Interviewer: The target is a putative zinc ribbon domain-containing protein, with this sequence: MKTCIACGMPMKDASEFAAGDLSKDYCVHCARPDGSMQSYTEKLDGFSSFIMKTQGLNKEVADETARNIMKTLPAWQ

The binder is a nanobody, and it starts as: QVQLVESGGGLVQPGGSLRLSCAASGFSISMWMMTWVRQAPGKGPEWIAVILVNGTIVRTDSTKGRFTISRDNAKNTLYLQMTSLKPEDTALYYCAKFSERKDDGSQRGPGTQVTVSS

Co-folded model of the target and the binder:
């Protein structure tokens, strides 16, 4: 089972792969509409916003949390 | 049906320890980023730690390393080991399925109360 290099989520079905393409190593949620992988900044902004919304953290803490998680993922090393 | 149920909370004296449990059903915790969050009375939610699918742990600095997240995939259960508890740790503690995916509904449990008081 492959794991998304950008967010660490498993990709079980073709629908979870970017553009439904089993040769990709990143998932639909880390892809842009055209199927290309989001940039570091795009992913950081989205991840940080999600953390702020769901966890109630202020922006600076949410950004740092997102950076710390992303440091552990292959796409951002 | 996705369900998360926390337990292990209670009244504890300052300096004490507790282990919180989060029993999951309807999904496998091994396939998701899982997190612990707390909410003190009158305050917003504060995340504490996250464990990634690959087992990597990221913790908030605010607890000064006193809290440790872990999981038992065979029991489908997430844990939070709390030590050196202080009155400011008093809060409702809940676990959550931490994901950017929107294909599931509510992704947190009702929480378990931790009260640190002499």
């Amino acid at each position: 089972m492959k794991t998304c290099i950008a967010c660490g989520m498993p990709m079980k079905d073709a629908s979870e792969f970017a553009a439904g393409d089993l040769s990709k190593d990143y998932c639909v949620h880390c892809a842009r509409p055209d199927g290309s992988m989001q940039s570091y900044t795009e992913k950081l902004d989205g991840f940080s916003s999600f953390i702020m919304k769901t966890q109630g953290l202020n922006k600076e803490v949410a950004d740092e949390t997102a950076r710390n998680i992303m440091k552990t993922l292959p796409a951002w090393q | 049906q996705v369900q998360l149920v926390e337990s292990g909370g209670g009244l504890v004296q300052p300096g004490g320890s507790l282990r919180l449990s989060c029993a999951a059903s309807g999904f496998s915790i091994s396939m998701w980023m899982m997190t612990w969050v707390r909410q003190a009375p009158g305050k917003g939610p504060e995340w504490i730690a996250v464990i990634l699918v690959n087992g990597t742990i990221v913790r908030t600095d605010s607890t000064k390393g006193r809290f440790t997240i872990s999981r038992d995939n065979a029991k489908n259960t997430l844990y939070l080991q709390m030590t050196s508890l202080k009155p400011e740790d008093t809060a409702l503690y809940y676990c959550a399925k931490f994901s950017e995916r929107k294909d599931d509904g509510s992704q947190r449990g009702p929480g378990t109360q931790v009260t640190v008081s002499s």

Where do they meet?

Designer: Everything I say about structure and binding comes from computed predictions, not measurements. I number each chain sequentially, without an antibody scheme. The target offers a hydrophobic helical surface around F47, F50, I51 and I69, with polar residues including H29, K43, Q55 and T65, plus a loop carrying M9 and P10. The nanobody's CDR1 rests mainly on that loop, CDR2 lies around target I69, and CDR3 reaches target H29, K43, F47 and F50.

Interviewer: What happens with M33G+L52Y+E100R, one edit in each CDR?

Designer: This step is predicted to weaken binding. At the start, binder M33 touches target M9 and F47, L52 touches target I69, and E100 forms a salt bridge with target K43. The variant has no reliable placement. Stripping away the methionine side chain, crowding position 52 or reversing the charge could each contribute.

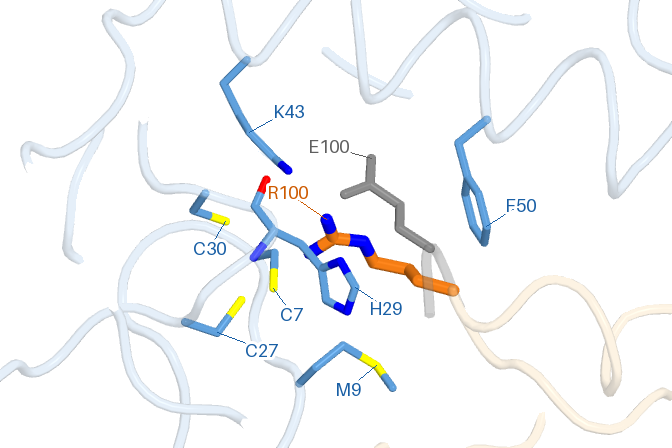
E100R near target H29, K43 and F50, with the old side chain gray, the new one orange and target residues blue. Only one of the repeated predictions is pictured each time, with dashes for its possible hydrogen bonds; the description keeps to bonds found in a majority of the models.

Interviewer: And V58L+E100R?

Designer: Predicted binding is again weaker than at the start. In CDR2, V58 lies against target N68 and I69, but the variant's pose is too uncertain to compare. Arginine beside target K43 is a shared suspect, though neither step isolates it.

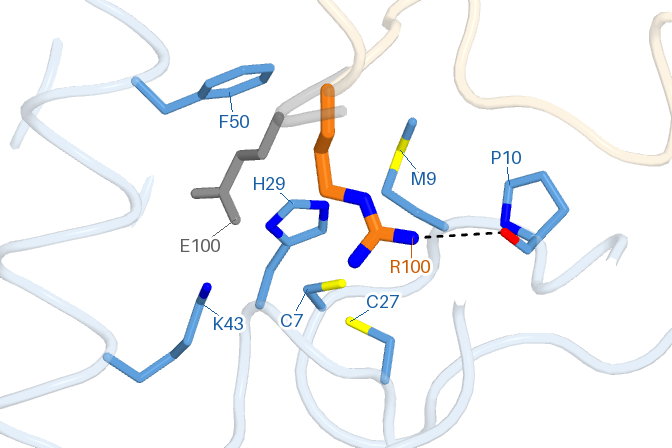
E100R with target M9, H29, K43 and F50.

Interviewer: What about E100D alone?

Designer: It is predicted to strengthen binding, and becomes the best design so far. The shorter acid keeps the salt bridge to target K43 and the contact with F47, leaves F50 and meets C7. It may simply fit this CDR3 more snugly.

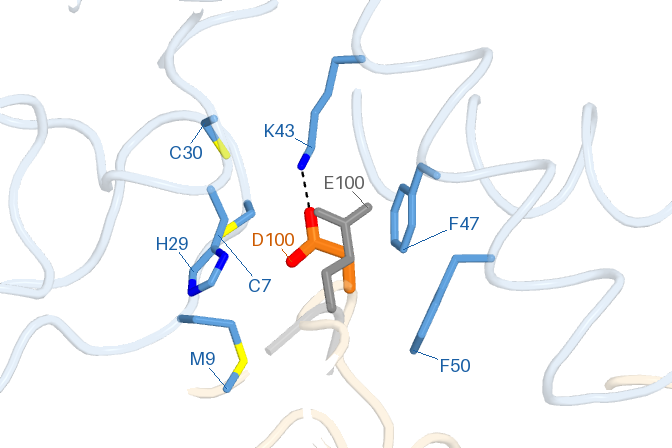
E100D among target C7, K43, F47 and F50.

Interviewer: What does F98L, in CDR3, do on top of that?

Designer: Predicted binding is essentially unchanged, so the edit is not kept. F98 here touches target F47, I51, Q55 and I69, while leucine retains only Q55, and binder S99 loses target M9. The contacts don't explain why that costs so little.

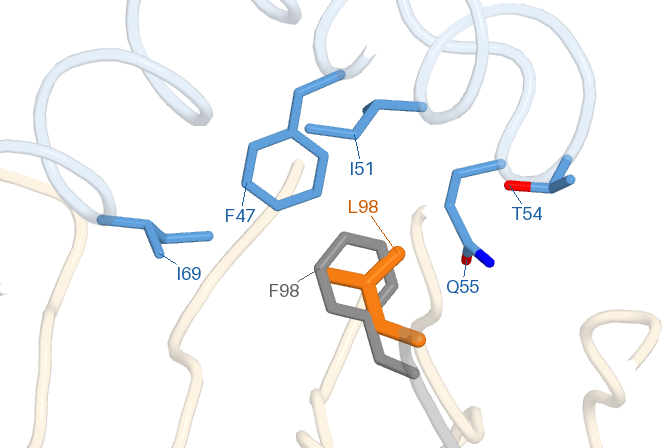
F98L with target F47, I51, Q55 and I69.

Interviewer: How about R101S, in the same loop?

Designer: That is predicted to weaken binding. The arginine lies along target M9 and H29 and hydrogen-bonds to the backbone of P10. Serine is probably too short to replace it, although the variant gives no trustworthy pose to confirm this.

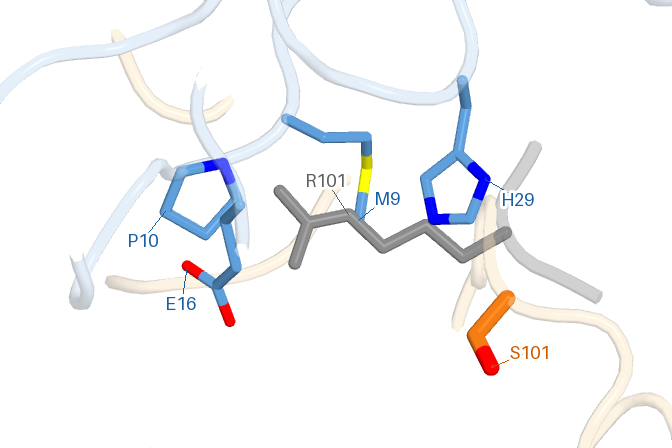
R101S beside target M9, P10, E16 and H29.

Interviewer: And three neighbouring CDR3 edits, F98L+S99Q+D100K?

Designer: Together they are predicted to strengthen binding greatly, and all three carry forward. L98 sits on target I51 and Q55, Q99 keeps serine's contact with target M9, and K100 moves to target F50, giving up the K43 salt bridge. Binder V53 gains target P10, while binder W32 loses M9 and binder R101 loses H29 and the P10 hydrogen bond. The loop may settle differently, but these contacts don't explain so large a gain, and no single edit can take the credit.

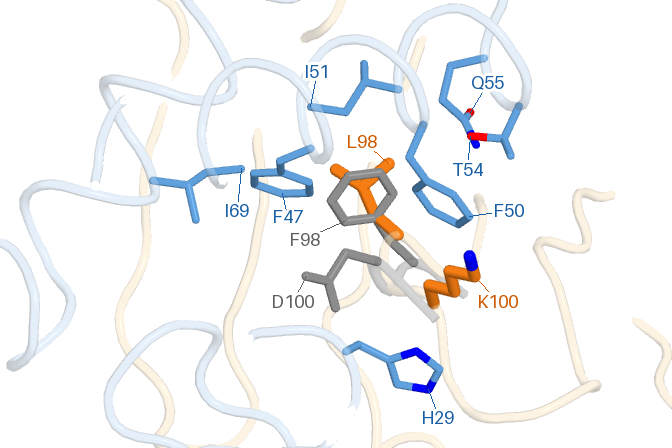
F98L+D100K with target F47, F50, I51 and Q55.

Interviewer: Staying in CDR3, what comes of A96G+K100E?

Designer: The pair is predicted to strengthen binding further, making it the best design so far. E100 keeps target F50, restores the salt bridge with K43 and adds a backbone hydrogen bond to H29. Framework W47 gains a hydrogen bond to target T65. Position 96 only grazes target Q55 either way. Charge pairing is a plausible reason, but glycine's flexibility could matter too.

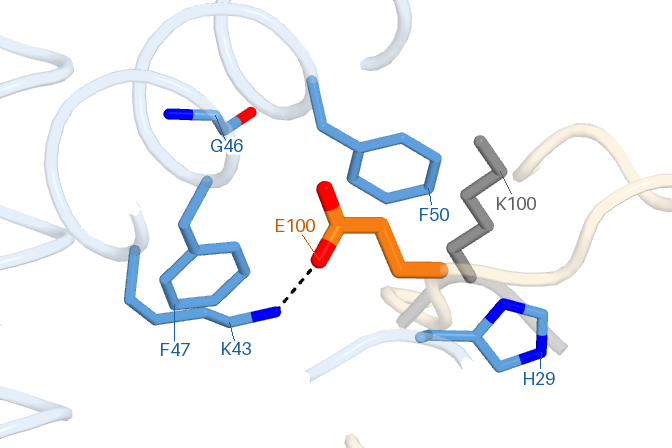
K100E near target H29, K43 and F50.

Interviewer: What about T35Y+L52V+E100T, across the three CDRs?

Designer: Binding is predicted to weaken sharply. Beforehand, T35 just brushes target Q55, L52 rests on target L73, and E100 pairs with target K43. Afterwards there is no dependable pose. Threonine cannot form that salt bridge, valine has less reach and tyrosine may crowd the interface, but their effects can't be separated.

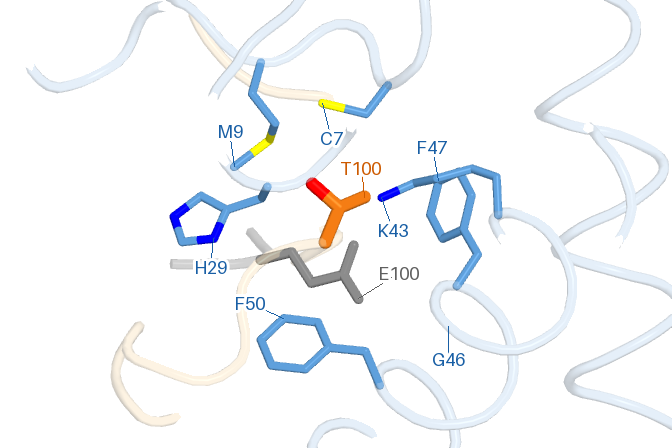
E100T with target H29, K43, F47 and F50.

Interviewer: And E100W by itself?

Designer: It is predicted to weaken binding. Tryptophan covers target G46, F47 and F50, but the bonds to K43 and H29 disappear. Binder R101 regains its hydrogen bond to target P10, while binder W47 loses its own to T65. I infer that aromatic packing doesn't repay the loss of glutamate's polar interactions.

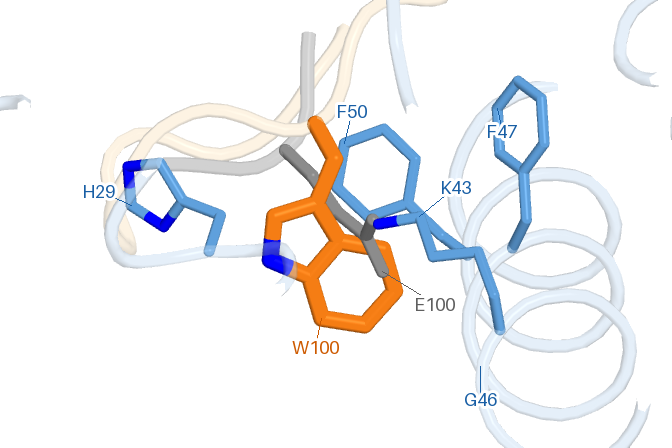
E100W among target K43, G46, F47 and F50.

Interviewer: How does M33L+K97D+S106M fare?

Designer: Weaker binding is predicted. In CDR1, M33 now lies against target F47 and I69, whereas leucine only skims C7, G8 and M9. In CDR3, D97 makes a backbone hydrogen bond to target Q55, which lysine hardly touches, but M106 loses serine's contacts with target F50 and T54. The lost packing may outweigh the new bond.

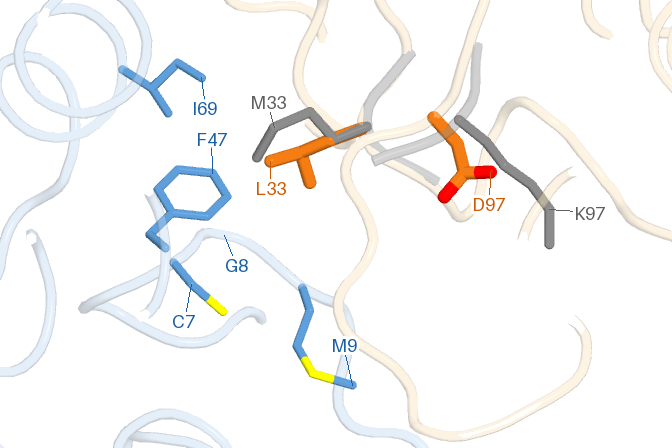
M33L+K97D with target C7, G8, M9, F47 and I69.

Interviewer: What of T56R+R101S+K102F?

Designer: This step is predicted to weaken binding substantially. Position 56, in CDR2, stays on target T72. In CDR3, R101 and K102 both lean on target H29, but serine scarcely reaches it and phenylalanine finds no lasting partner. Binder L52 and V53 also lose target L73 and P10. Long, flexible side chains may suit H29 better, consistent with R101S alone.

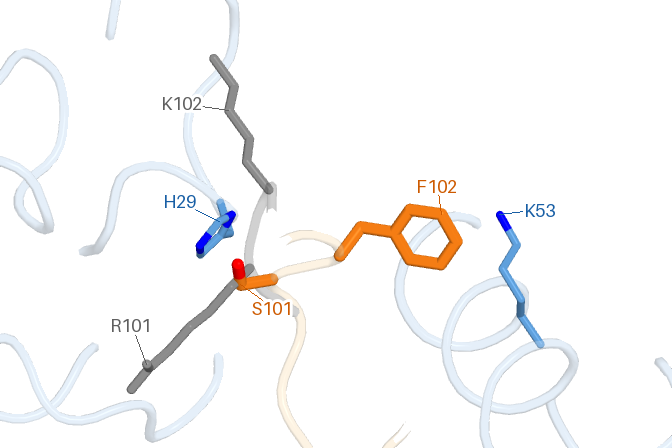
R101S+K102F with target H29 and K53.

Interviewer: And T35L+Q99L?

Designer: These edits are predicted to weaken binding. L35 makes fuller contact with target Q55 than threonine does, and L99 keeps target M9. Binder E100 gains target F47, while binder V53 loses P10. The contacts offer no clear reason, but more hydrophobic surface is evidently not enough.

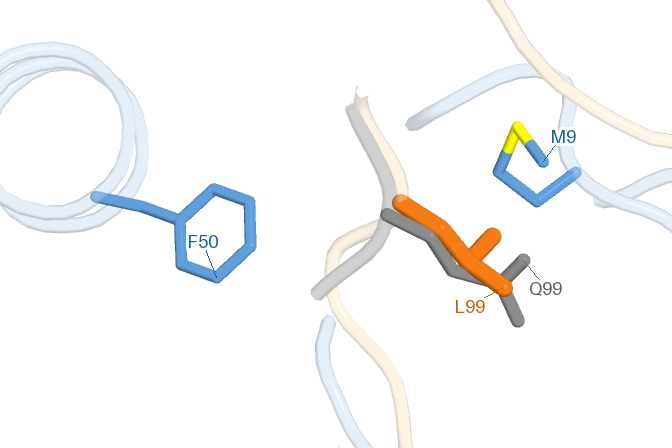
Q99L near target M9 and F50.

Interviewer: What happens with M33L+S106Y?

Designer: Predicted binding is much weaker. Leucine only grazes target F47 and I69, where methionine packs, and Y106 keeps target T54 but loses F50. Framework P45 gains target L57. Methionine's unbranched chain may reach where leucine cannot, and position 106 may have little room, but both steps with M33L change the two positions together.

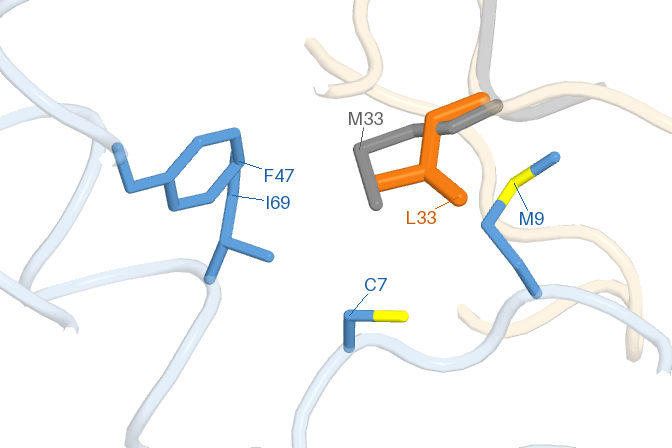
M33L beside target C7, M9, F47 and I69.

Interviewer: How about V58G+E100D?

Designer: The combination is predicted to weaken binding markedly. Glycine gives up valine's contact with target N68. D100 keeps the salt bridge to target K43 and touches F47, but loses H29 and F50. Other contacts shift too: binder W47 loses its hydrogen bond to target T65, while binder V37 and P45 meet target L57. Since E100D is favored in the starting design, either losing valine is costly, or the altered CDR3 prefers the longer acid, or both.

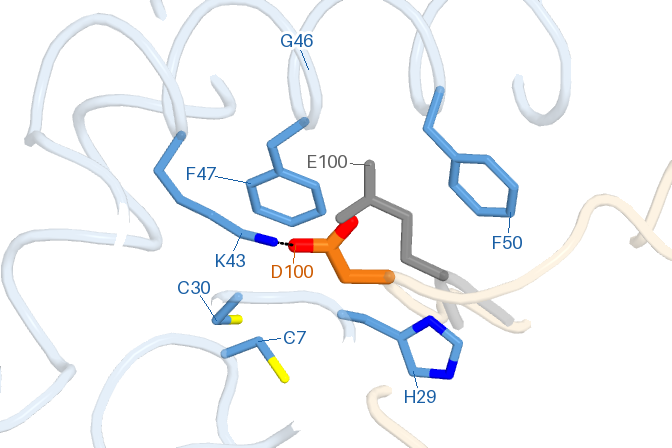
E100D with target H29, K43, F47 and F50.

Interviewer: What does R101Q do?

Designer: It is predicted to weaken binding. Glutamine keeps arginine's contact with target H29 and adds M9, so lost packing is no explanation. Arginine's charge or length may matter, which would also fit serine's result.

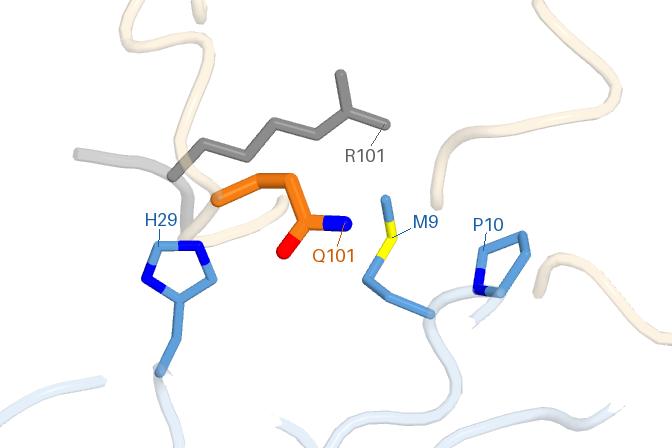
R101Q near target M9, P10 and H29.

Interviewer: And L98D?

Designer: That edit is predicted to weaken binding severely. Leucine sits against target I51 and Q55, while the aspartate variant cannot be placed with confidence. Burying a charge beside a hydrophobic helix surface is probably costly, which fits phenylalanine and leucine both being accepted here.

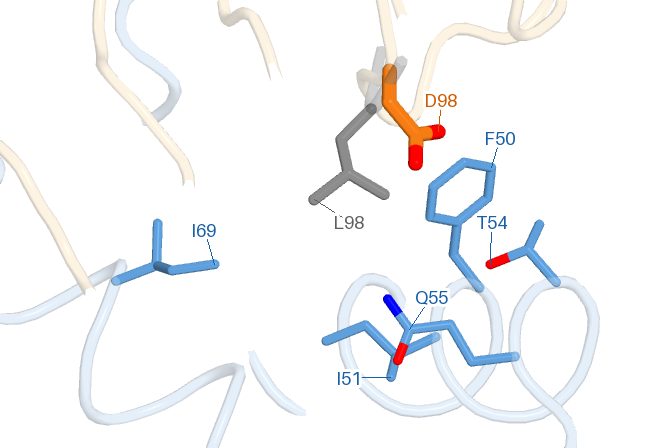
L98D among target F50, I51, Q55 and I69.

Interviewer: Which design ranks highest overall?

Designer: The one reached with A96G+K100E. It differs from the start by A96G+F98L+S99Q, since position 100 returns to glutamate. It is predicted to bind far more strongly than the start, with moderate confidence in the interface. Its sequence is: QVQLVESGGGLVQPGGSLRLSCAASGFSISMWMMTWVRQAPGKGPEWIAVILVNGTIVRTDSTKGRFTISRDNAKNTLYLQMTSLKPEDTALYYCGKLQERKDDGSQRGPGTQVTVSS

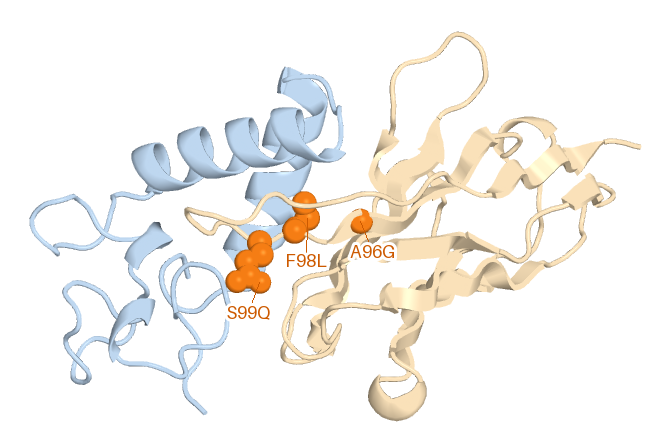
The whole final complex, with the target pale blue, the binder pale orange and the changes A96G+F98L+S99Q as orange spheres.

Interviewer: So what does this target want from a binder?

Designer: The predictions favor a CDR3 that combines hydrophobic packing with well-placed polar groups. That means a hydrophobic residue at 98 against target I51 and Q55, an acid at 100 facing target K43, and arginine at 101 beside target H29. The best loop uses glutamate at 100 alongside G96, L98 and Q99, though aspartate suits the starting loop and lysine is tolerated in one combination.

Around that, the favored design keeps M33 on target F47 and I69, framework W47 on target T65, hydrophobic L52 and V58 on target L73 and N68, and small S106 on target F50 and T54. That support is less direct, coming from contacts or combined edits. The predictions argue against aspartate at 98, shorter neutral residues at 101, and trading glutamate's polar bonds at 100 for aromatic bulk.